Engineer: The target is acyl carrier protein from Methylococcaceae: MDKNTVIAQLAAHLQHSAPEQTGELTPDTPLLDDWFAHSMEVIQMVLFLEQRFGIKLGDADISADNFETLDALSDFVLAKLAG

The starting nanobody, numbered sequentially, is: EVQLVESGGGLVRAGGSLRLSCAASLRFDDDNYYVVGWFRQDPGKEREFVAAILVSSGVTSYPDSVKGRFTISKDNARNAVYLQMNNLKPEDTAVYYCAVDTSGDPVNIGFDYWGQGTQVTVSS

The predicted pose of the binder on its target:
């Protein structure tokens, strides 16, 4: 699965799970203050990641470095898929 | 039918601690995508989210109002979820509810099943 496909799937999930957000989603869009502003959005994204990609996350994986942008999050997903 | 039973509420002085328990009739294990949450409500007010745990991974989430003071955890062997409440304040006084979302829907987390609640009263 290539990175652009992962980014597209992450973006589609965010647009569905946070429909009140009106900002543009690019790979570099900062997510932490807007798209992940509420605590439940992180749980929703973890659910999505585990179901869509078959990966397993723990609390140590929930970090600003991994969740700050779609670029970072997609790299994290690809790394989990390789491991 | 899913049954949730809360326990562990009571009267405690400000600065004290309580541990709430939520016993469930459904099985918690790493293959389920259930989300278990704690909520609280004062009479005449809207229900407030307090903590959540994704049963499959153990990933947790909290609003700023309780972050650092409250900890949600799970015990798969007992089919139970706990809320450890430390450094309690009078504003934490409420009825606390355990709830579960069994849908596994990452877009719409809607808590389908609720316990009857347990009273927590924090005196100054």
């Amino acid at each position: 699965m290539d990175k652009n496909t992962v980014i597209a799937q992450l973006a589609a999930h965010l647009q569905h799970s946070a429909p009140e957000q009106t900002g543009e989603l690019t790979p570099d869009t900062p997510l932490l203050d807007d798209w992940f502003a509420h605590s439940m959005e992180v749980i929703q994204m973890v659910l999505f990641l585990e179901q869509r990609f078959g990966i397993k996350l723990g609390d140590a994986d929930i970090s600003a470095d991994n969740f700050e942008t779609l670029d970072a999050l997609s790299d994290f997903v690809l790394a989990k898929l390789a491991g | 039918e899913v049954q949730l039973v809360e326990s562990g509420g009571g009267l405690v002085r400000a600065g004290g601690s309580l541990r709430l328990s939520c016993a469930a009739s459904l099985r918690f294990d790493d293959d389920n995508y259930y989300v278990v949450g704690w909520f609280r409500q004062d009479p005449g007010k809207e229900r407030e989210f307090v903590a959540a745990i994704l049963v499959s991974s153990g990933v947790t989430s909290y609003p700023d109002s309780v972050k650092g003071r409250f900890t949600i955890s799970k015990d798969n062997a007992r089919n139970a979820v706990y809320l450890q409440m430390n450094n309690l304040k009078p504003e934490d006084t409420a009825v606390y509810y355990c709830a579960v979302d069994t849908s596994g829907d990452p877009v719409n987390i809607g808590f389908d099943y609720w316990g009857q609640g347990t009273q927590v009263t924090v005196s100054s």

Analyst: All structures and outcomes here are computed predictions, not measurements.

Engineer: The first trial makes V to W at position 59, T to W at position 60 and G to Q at position 104. V59 rests on target V46, G58 and I62, while T60 and G104 make backbone hydrogen bonds to target D59 and Q51. Harmful or helpful?

Analyst: Very harmful, the prediction suggests. No reliable binding arrangement emerges. Two tryptophans may overcrowd CDR2, though no single substitution can be blamed.

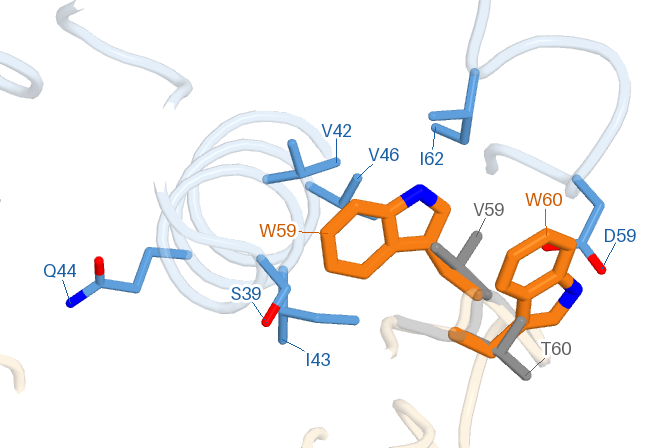
V to W at positions 59 and 60 on the earlier pose near target V46, D59 and I62, with old side chains gray, new ones orange and target residues blue. The close-ups each come from a single predicted structure, whose polar contacts are dashed; the text goes by what most predictions agree on, which may be fewer bonds.

Engineer: Next come Y to H at position 33, L to W at position 54, G to N at position 104 and F to E at position 111. The old residues touch target L47 and Q51, V46 and L47, Q51, and M40, respectively. A weaker or stronger partner?

Analyst: Much weaker, as modelled, with no dependable placement. Putting a charge beside the target's greasy M40 is one plausible cost.

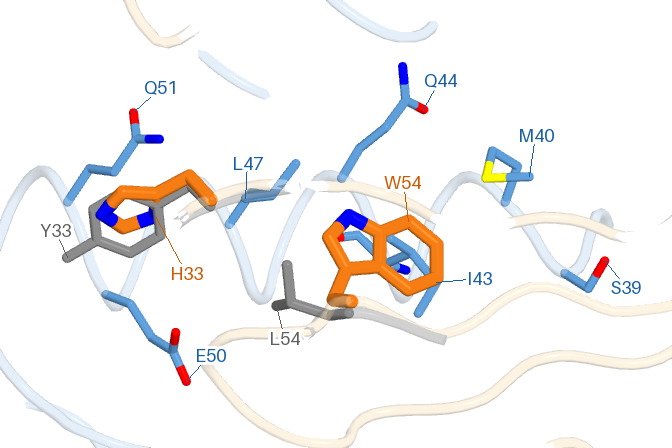
Substitutions at 33 and 54 on the earlier pose, near target I43, L47 and Q51.

Engineer: Take Y to F at position 33 and S to R at position 56. Y33 lies against target L47 and Q51; S56 hydrogen-bonds to target E50 and K56. Does the complex gain or suffer?

Analyst: It is predicted to gain, making this the best design so far. F33 keeps both contacts and adds target E50. R56 forms a salt bridge with E50, hydrogen-bonds to the target's I55 backbone and lies along its K56. Charge pairing probably helps, though the substitutions aren't separated.

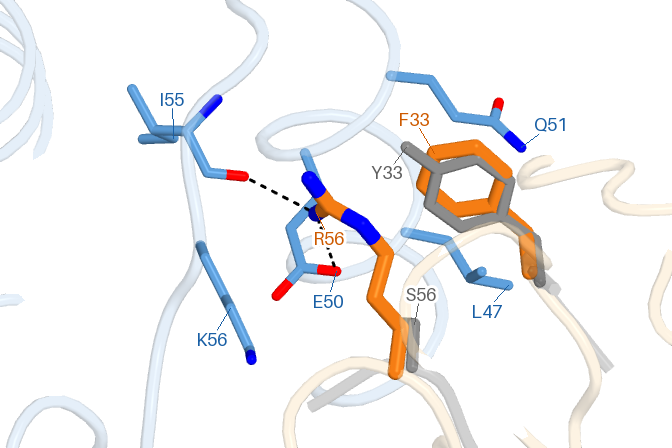
Y to F at 33 and S to R at 56, with target L47, E50 and K56.

Engineer: Building on that, what's the verdict on G to R at position 58, V to H at position 59 and S to E at position 61? G58 grazes target D59, V59 touches target V46, L57, G58 and I62, and S61 meets target S39 and I43.

Analyst: Favourable: predicted binding improves, and all three carry forward. H59 hydrogen-bonds to target D59 and retains I62. E61 hydrogen-bonds to target S39 and reaches V42 as well as I43, while R58 stays peripheral. These longer polar side chains seem to outweigh the loss of binder D30's salt bridge and T60's backbone bond.

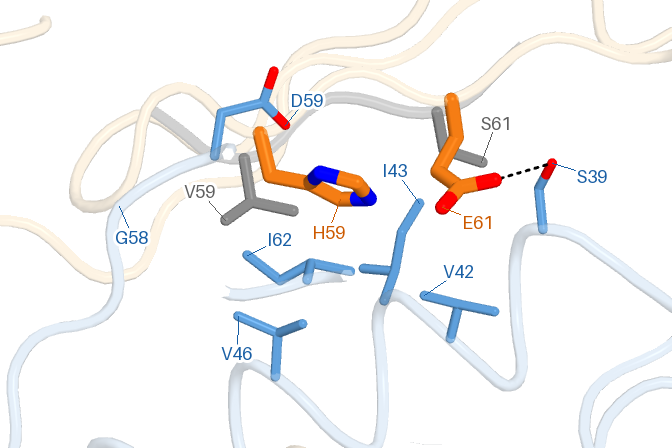
Substitutions at 59 and 61, with target S39, V42, D59 and I62.

Engineer: Now F to T at position 33 and S to G at position 57. F33 covers target L47 and Q51, and S57 touches target L57. Helpful or harmful?

Analyst: Apparently very harmful in the model. T33 only brushes target L47, and G57 hardly reaches target L57. Both smaller residues probably leave too much surface uncovered.

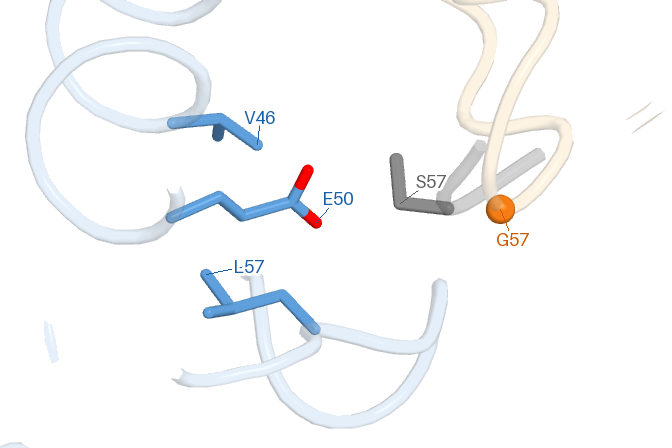
S to G at 57, with target V46, E50 and L57.

Engineer: In CDR3, consider P to I at position 106 and I to V at position 109. P106 meets target L47 and F48; I109 spans target M40, I43, Q44 and L47. Is the variant weaker or stronger?

Analyst: Far weaker, by prediction, with no trustworthy pose. Both remain hydrophobic, so shape may matter: proline constrains the loop, and isoleucine reaches further than valine.

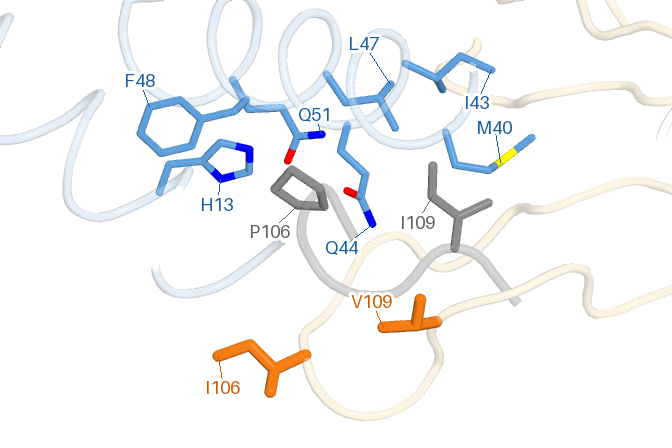
Substitutions at 106 and 109 on the earlier pose, near target I43, L47 and F48.

Engineer: What do F to N at position 33, V to Q at position 35 and V to H at position 107 do to the complex? F33 and V35 share target L47, and V107 touches target H16 and bonds to Q44 through its backbone.

Analyst: They are expected to harm it badly. The binder shifts, with N33 grazing target H38, Q35 on target S39 and M40, and H107 by target L32 and D33. Polar amides likely suit the L47 patch poorly.

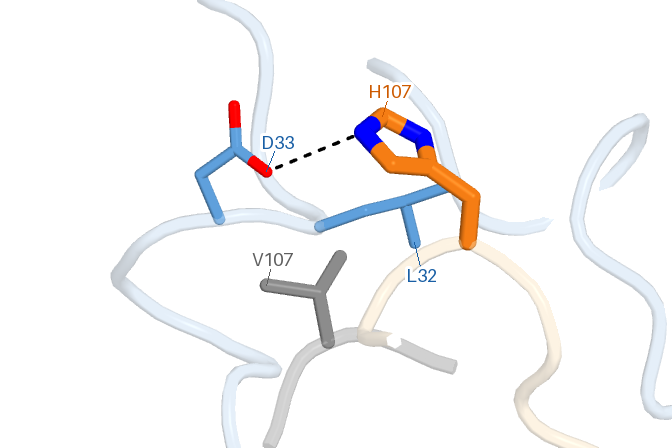
V to H at 107, the old binder overlaid on the variant's pose, with target L32 and D33.

Engineer: Your verdict on V to Y at position 35, A to L at position 52, R to K at position 58 and H to L at position 59? V35 contacts target I43 and L47, A52 skims I43, R58 skims target D59, and H59 bonds to it.

Analyst: Strongly unfavourable for predicted binding. Y35 keeps only target L47, L52 still skims I43, K58 has no lasting contact, and L59 moves to target V42 and I43. Binder F33 loses its contacts and R56 nears the like-charged target K56, suggesting the added bulk disturbs its neighbours.

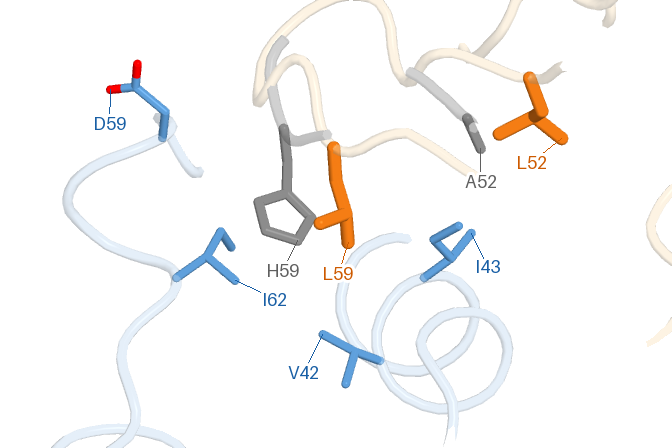
Substitutions at 52 and 59, with target V42, I43, D59 and I62.

Engineer: Then F to Y at position 33, L to F at position 54, S to Y at position 57 and P to A at position 106. F33 and P106 flank target L47, L54 touches target I43 and V46, and S57 meets target L57. Harmful or helpful?

Analyst: Severely harmful, the model suggests. In an altered pose, both tyrosines lack stable contacts, F54 finds target M40, and A106 lies by target F36, A37 and H38. The starting design accommodates Y33, so I suspect the other substitutions more.

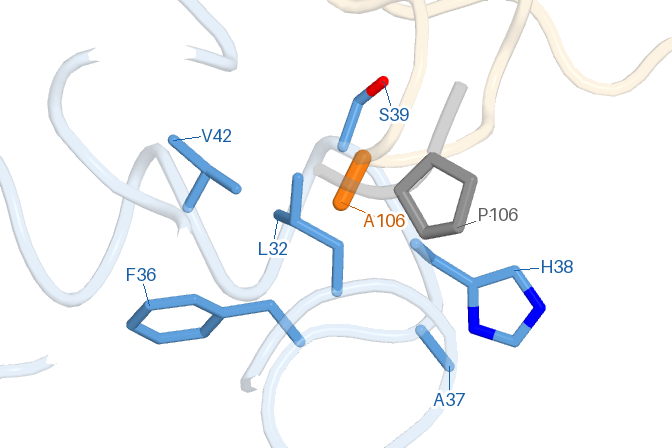
P to A at 106, the old binder overlaid on the variant's pose, with target F36, A37 and H38.

Engineer: Do D to E at position 30, R to F at position 56 and D to F at position 105 make a stronger or weaker partner? D30 and D105 just brush target K56 and L47, respectively; R56 pairs with target E50.

Analyst: A much weaker one is predicted, without a credible pose. Phenylalanine cannot form the salt bridge, which may contribute.

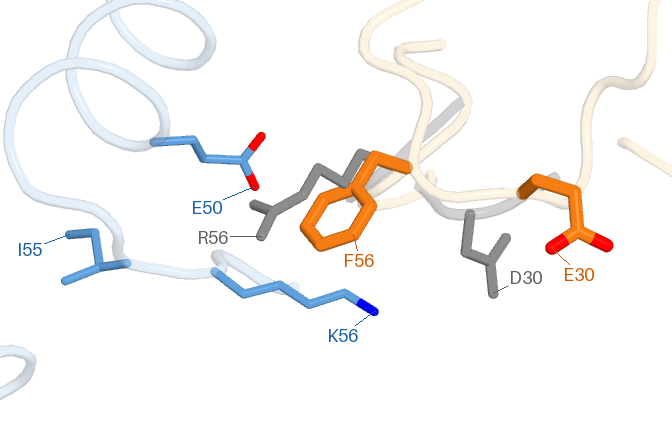
Substitutions at 30 and 56 on the earlier pose, near target E50, I55 and K56.

Engineer: Next are F to N at position 33, R to S at position 56, H to V at position 59 and V to Y at position 107. The old residues engage target L47, E50, D59 and H16, respectively. Does this help or harm the complex?

Analyst: It does substantial predicted harm. The binder repositions: N33 bonds to target H38, S56 is unengaged, V59 grazes target M40, and Y107 meets target L32. Undoing two carried-forward substitutions while removing the ring at 33 probably leaves too few anchors.

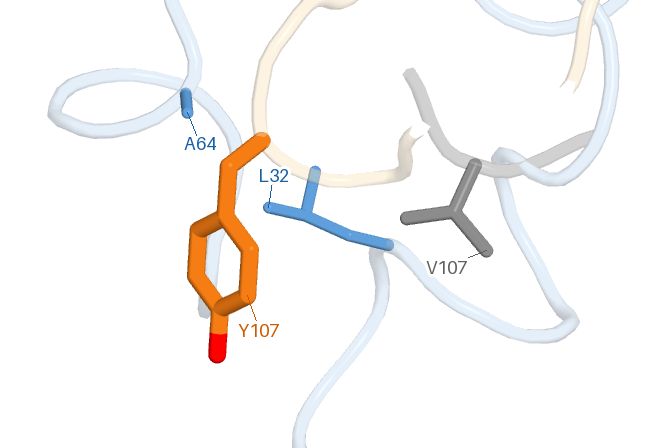
V to Y at 107, the old binder overlaid on the variant's pose, with target L32 and A64.

Engineer: How do you judge D to S at position 30, F to L at position 33, R to F at position 56 and S to D at position 57? These sit at target K56, L47, E50 and L57, respectively, D30 only loosely.

Analyst: Very unfavourably, with weaker computed binding. The pose changes, and of the four only L33 holds a contact, to target H38. The missing arginine and a new acid near target E50 could both matter.

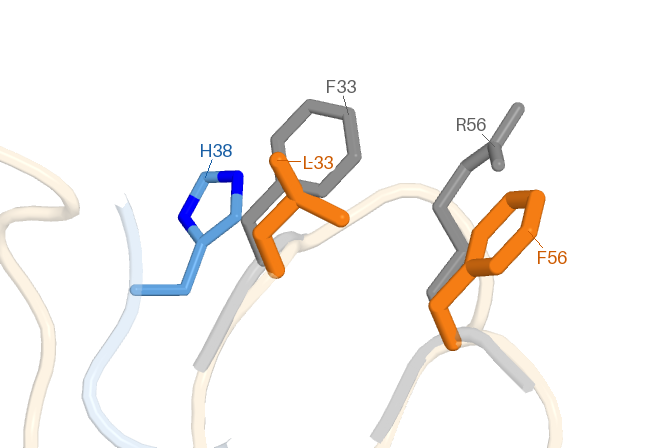
Substitutions at 33 and 56, the old binder overlaid on the variant's pose, with target H38.

Engineer: Are E to Y at position 61 and I to N at position 109 harmful or helpful? E61 bonds to target S39, and I109 covers target M40, I43, Q44 and L47.

Analyst: Very harmful, apparently: the prediction settles on no convincing arrangement. Asparagine is probably too polar for that largely oily surface, and tyrosine may crowd the S39 site.

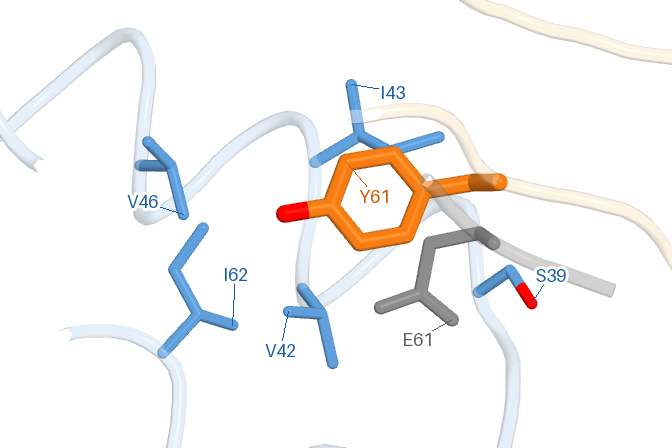
E to Y at 61, with target S39, V42 and I43.

Engineer: Take L to Q at position 54, R to G at position 56 and D to L at position 105. L54 rests on target I43 and V46, R56 pairs with E50, and D105 skims L47. Weaker or stronger?

Analyst: Considerably weaker, as computed. The binder sits differently, with Q54 on target M40, G56 detached and L105's backbone bonded to target S39. Giving up a hydrophobic contact and a salt bridge together likely unseats CDR2.

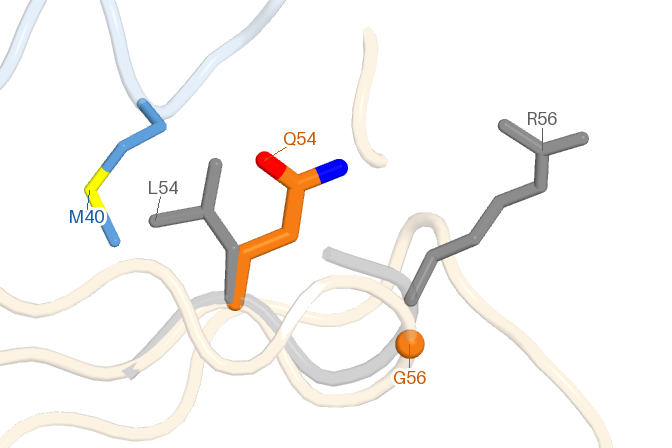
Substitutions at 54 and 56, the old binder overlaid on the variant's pose, with target M40.

Engineer: How does the complex fare with F to V at position 33, V to S at position 35, P to G at position 106 and I to V at position 109? All four old residues touch target L47.

Analyst: Much worse, in the model. V33 and G106 disengage, S35 bonds to target S39, and V109 relocates to target L32, V42, S63 and A64. Shrinking all four presumably dismantles the pocket around L47.

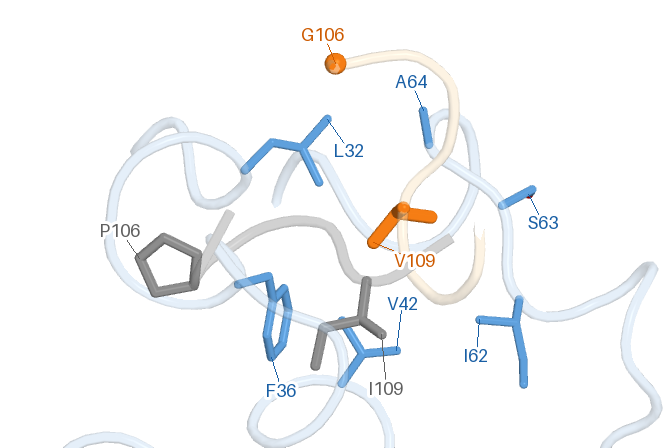
Substitutions at 106 and 109, the old binder overlaid on the variant's pose, with target L32, V42 and A64.

Engineer: And the verdict on V to L at position 35 and R to Y at position 56? V35 touches target I43 and L47; R56 bonds to target E50 and I55.

Analyst: Unfavourable, with a large predicted drop. L35 keeps only target I43, which binder I109 loses. Y56 lies against target E50 and K56 without arginine's bonds, and a new hydrogen bond from binder S57 to E50 seemingly can't compensate.

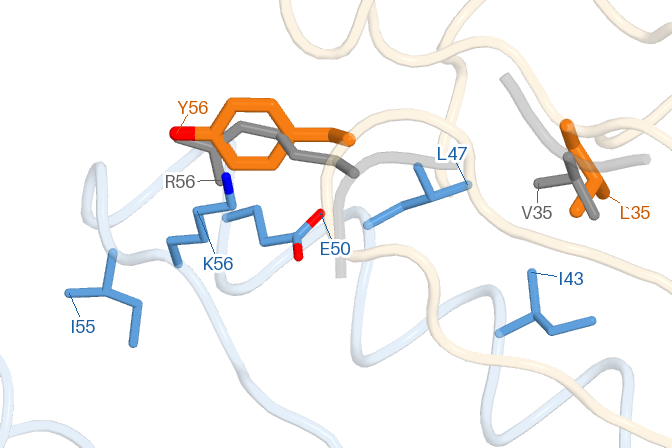
Substitutions at 35 and 56, with target I43, L47, E50 and K56.

Engineer: Now F to Y at position 33, L to F at position 54 and I to H at position 109. F33 and I109 share target L47, while L54 and I109 share target I43. Helpful or harmful?

Analyst: Highly harmful by prediction, leaving the placement uncertain. Rigid rings at 54 and 109 may fit this helix face less well than branched aliphatic side chains.

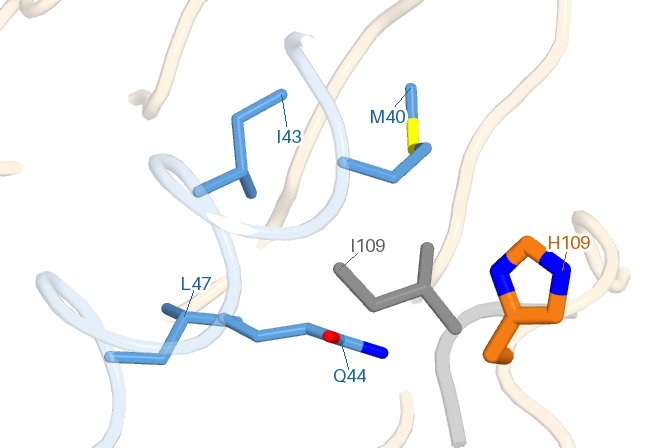
I to H at 109 on the earlier pose, near target M40, I43, Q44 and L47.

Engineer: Consider F to L at position 28, N to S at position 32, S to E at position 103 and G to R at position 110. None of the old residues consistently touches the target. A weaker or stronger partner?

Analyst: Stronger, it appears from the prediction, so this becomes the best design so far. The new residues also stay off the target, but binder S57 gains a backbone-to-backbone hydrogen bond with target D59. The effect may be indirect; the contacts don't really explain it.

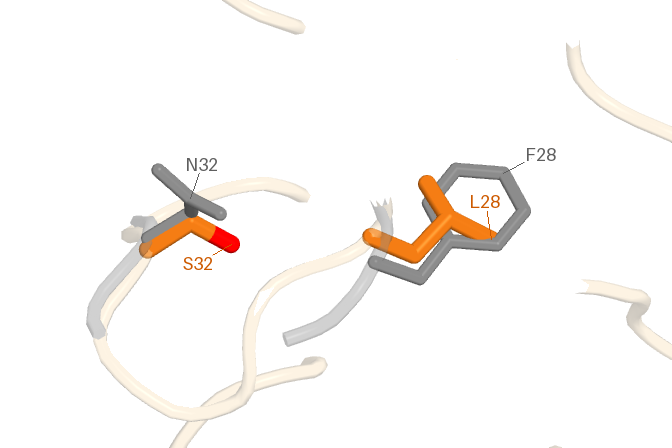
F to L at 28 and N to S at 32, with no target residue near enough to draw.

Engineer: From there, do R to V at position 56, E to D at position 61 and G to V at position 104 harm or help the complex? The old residues bond to target E50, S39 and Q51, respectively.

Analyst: They are predicted to harm it greatly, and no reliable pose remains. Valine cannot pair with E50, aspartate shortens the reach, and position 104 may need glycine's flexibility.

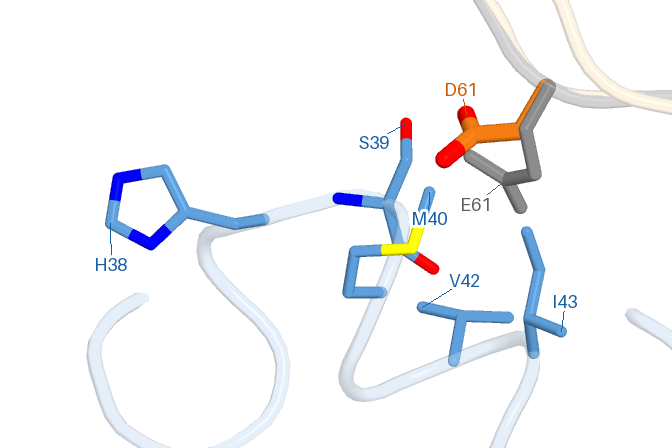
E to D at 61 on the earlier pose, near target S39, V42 and I43.

Engineer: Which design is best overall?

Analyst: The one combining the substitutions of trials 3, 4 and 18, predicted to bind far better than the start: EVQLVESGGGLVRAGGSLRLSCAASLRLDDDSFYVVGWFRQDPGKEREFVAAILVRSRHTEYPDSVKGRFTISKDNARNAVYLQMNNLKPEDTAVYYCAVDTEGDPVNIRFDYWGQGTQVTVSS

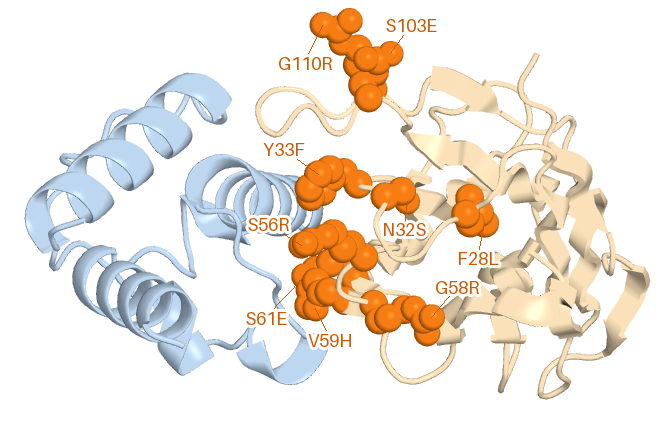
The final complex, with the target pale blue, the binder pale orange and side chains that differ from the start as orange spheres.

Engineer: What does this target want from a binder?

Analyst: The predictions favor a close hydrophobic fit over target M40, I43, V46, L47 and F48. The binder supplies it with an aromatic at 33, compact V35 and L54, I109, P106, and F49 and F111 against M40. G104 and V107 add backbone bonds to target Q51 and Q44.

Around that core, they favor polar partners with enough reach: R56 for target E50, H59 for target D59 and E61 for target S39. Because the substitutions come in groups, each preference is an inference. The models suggest avoiding shrinking, enlarging or adding polarity to the core side chains, removing the arginine at 56, or replacing P106 and G104.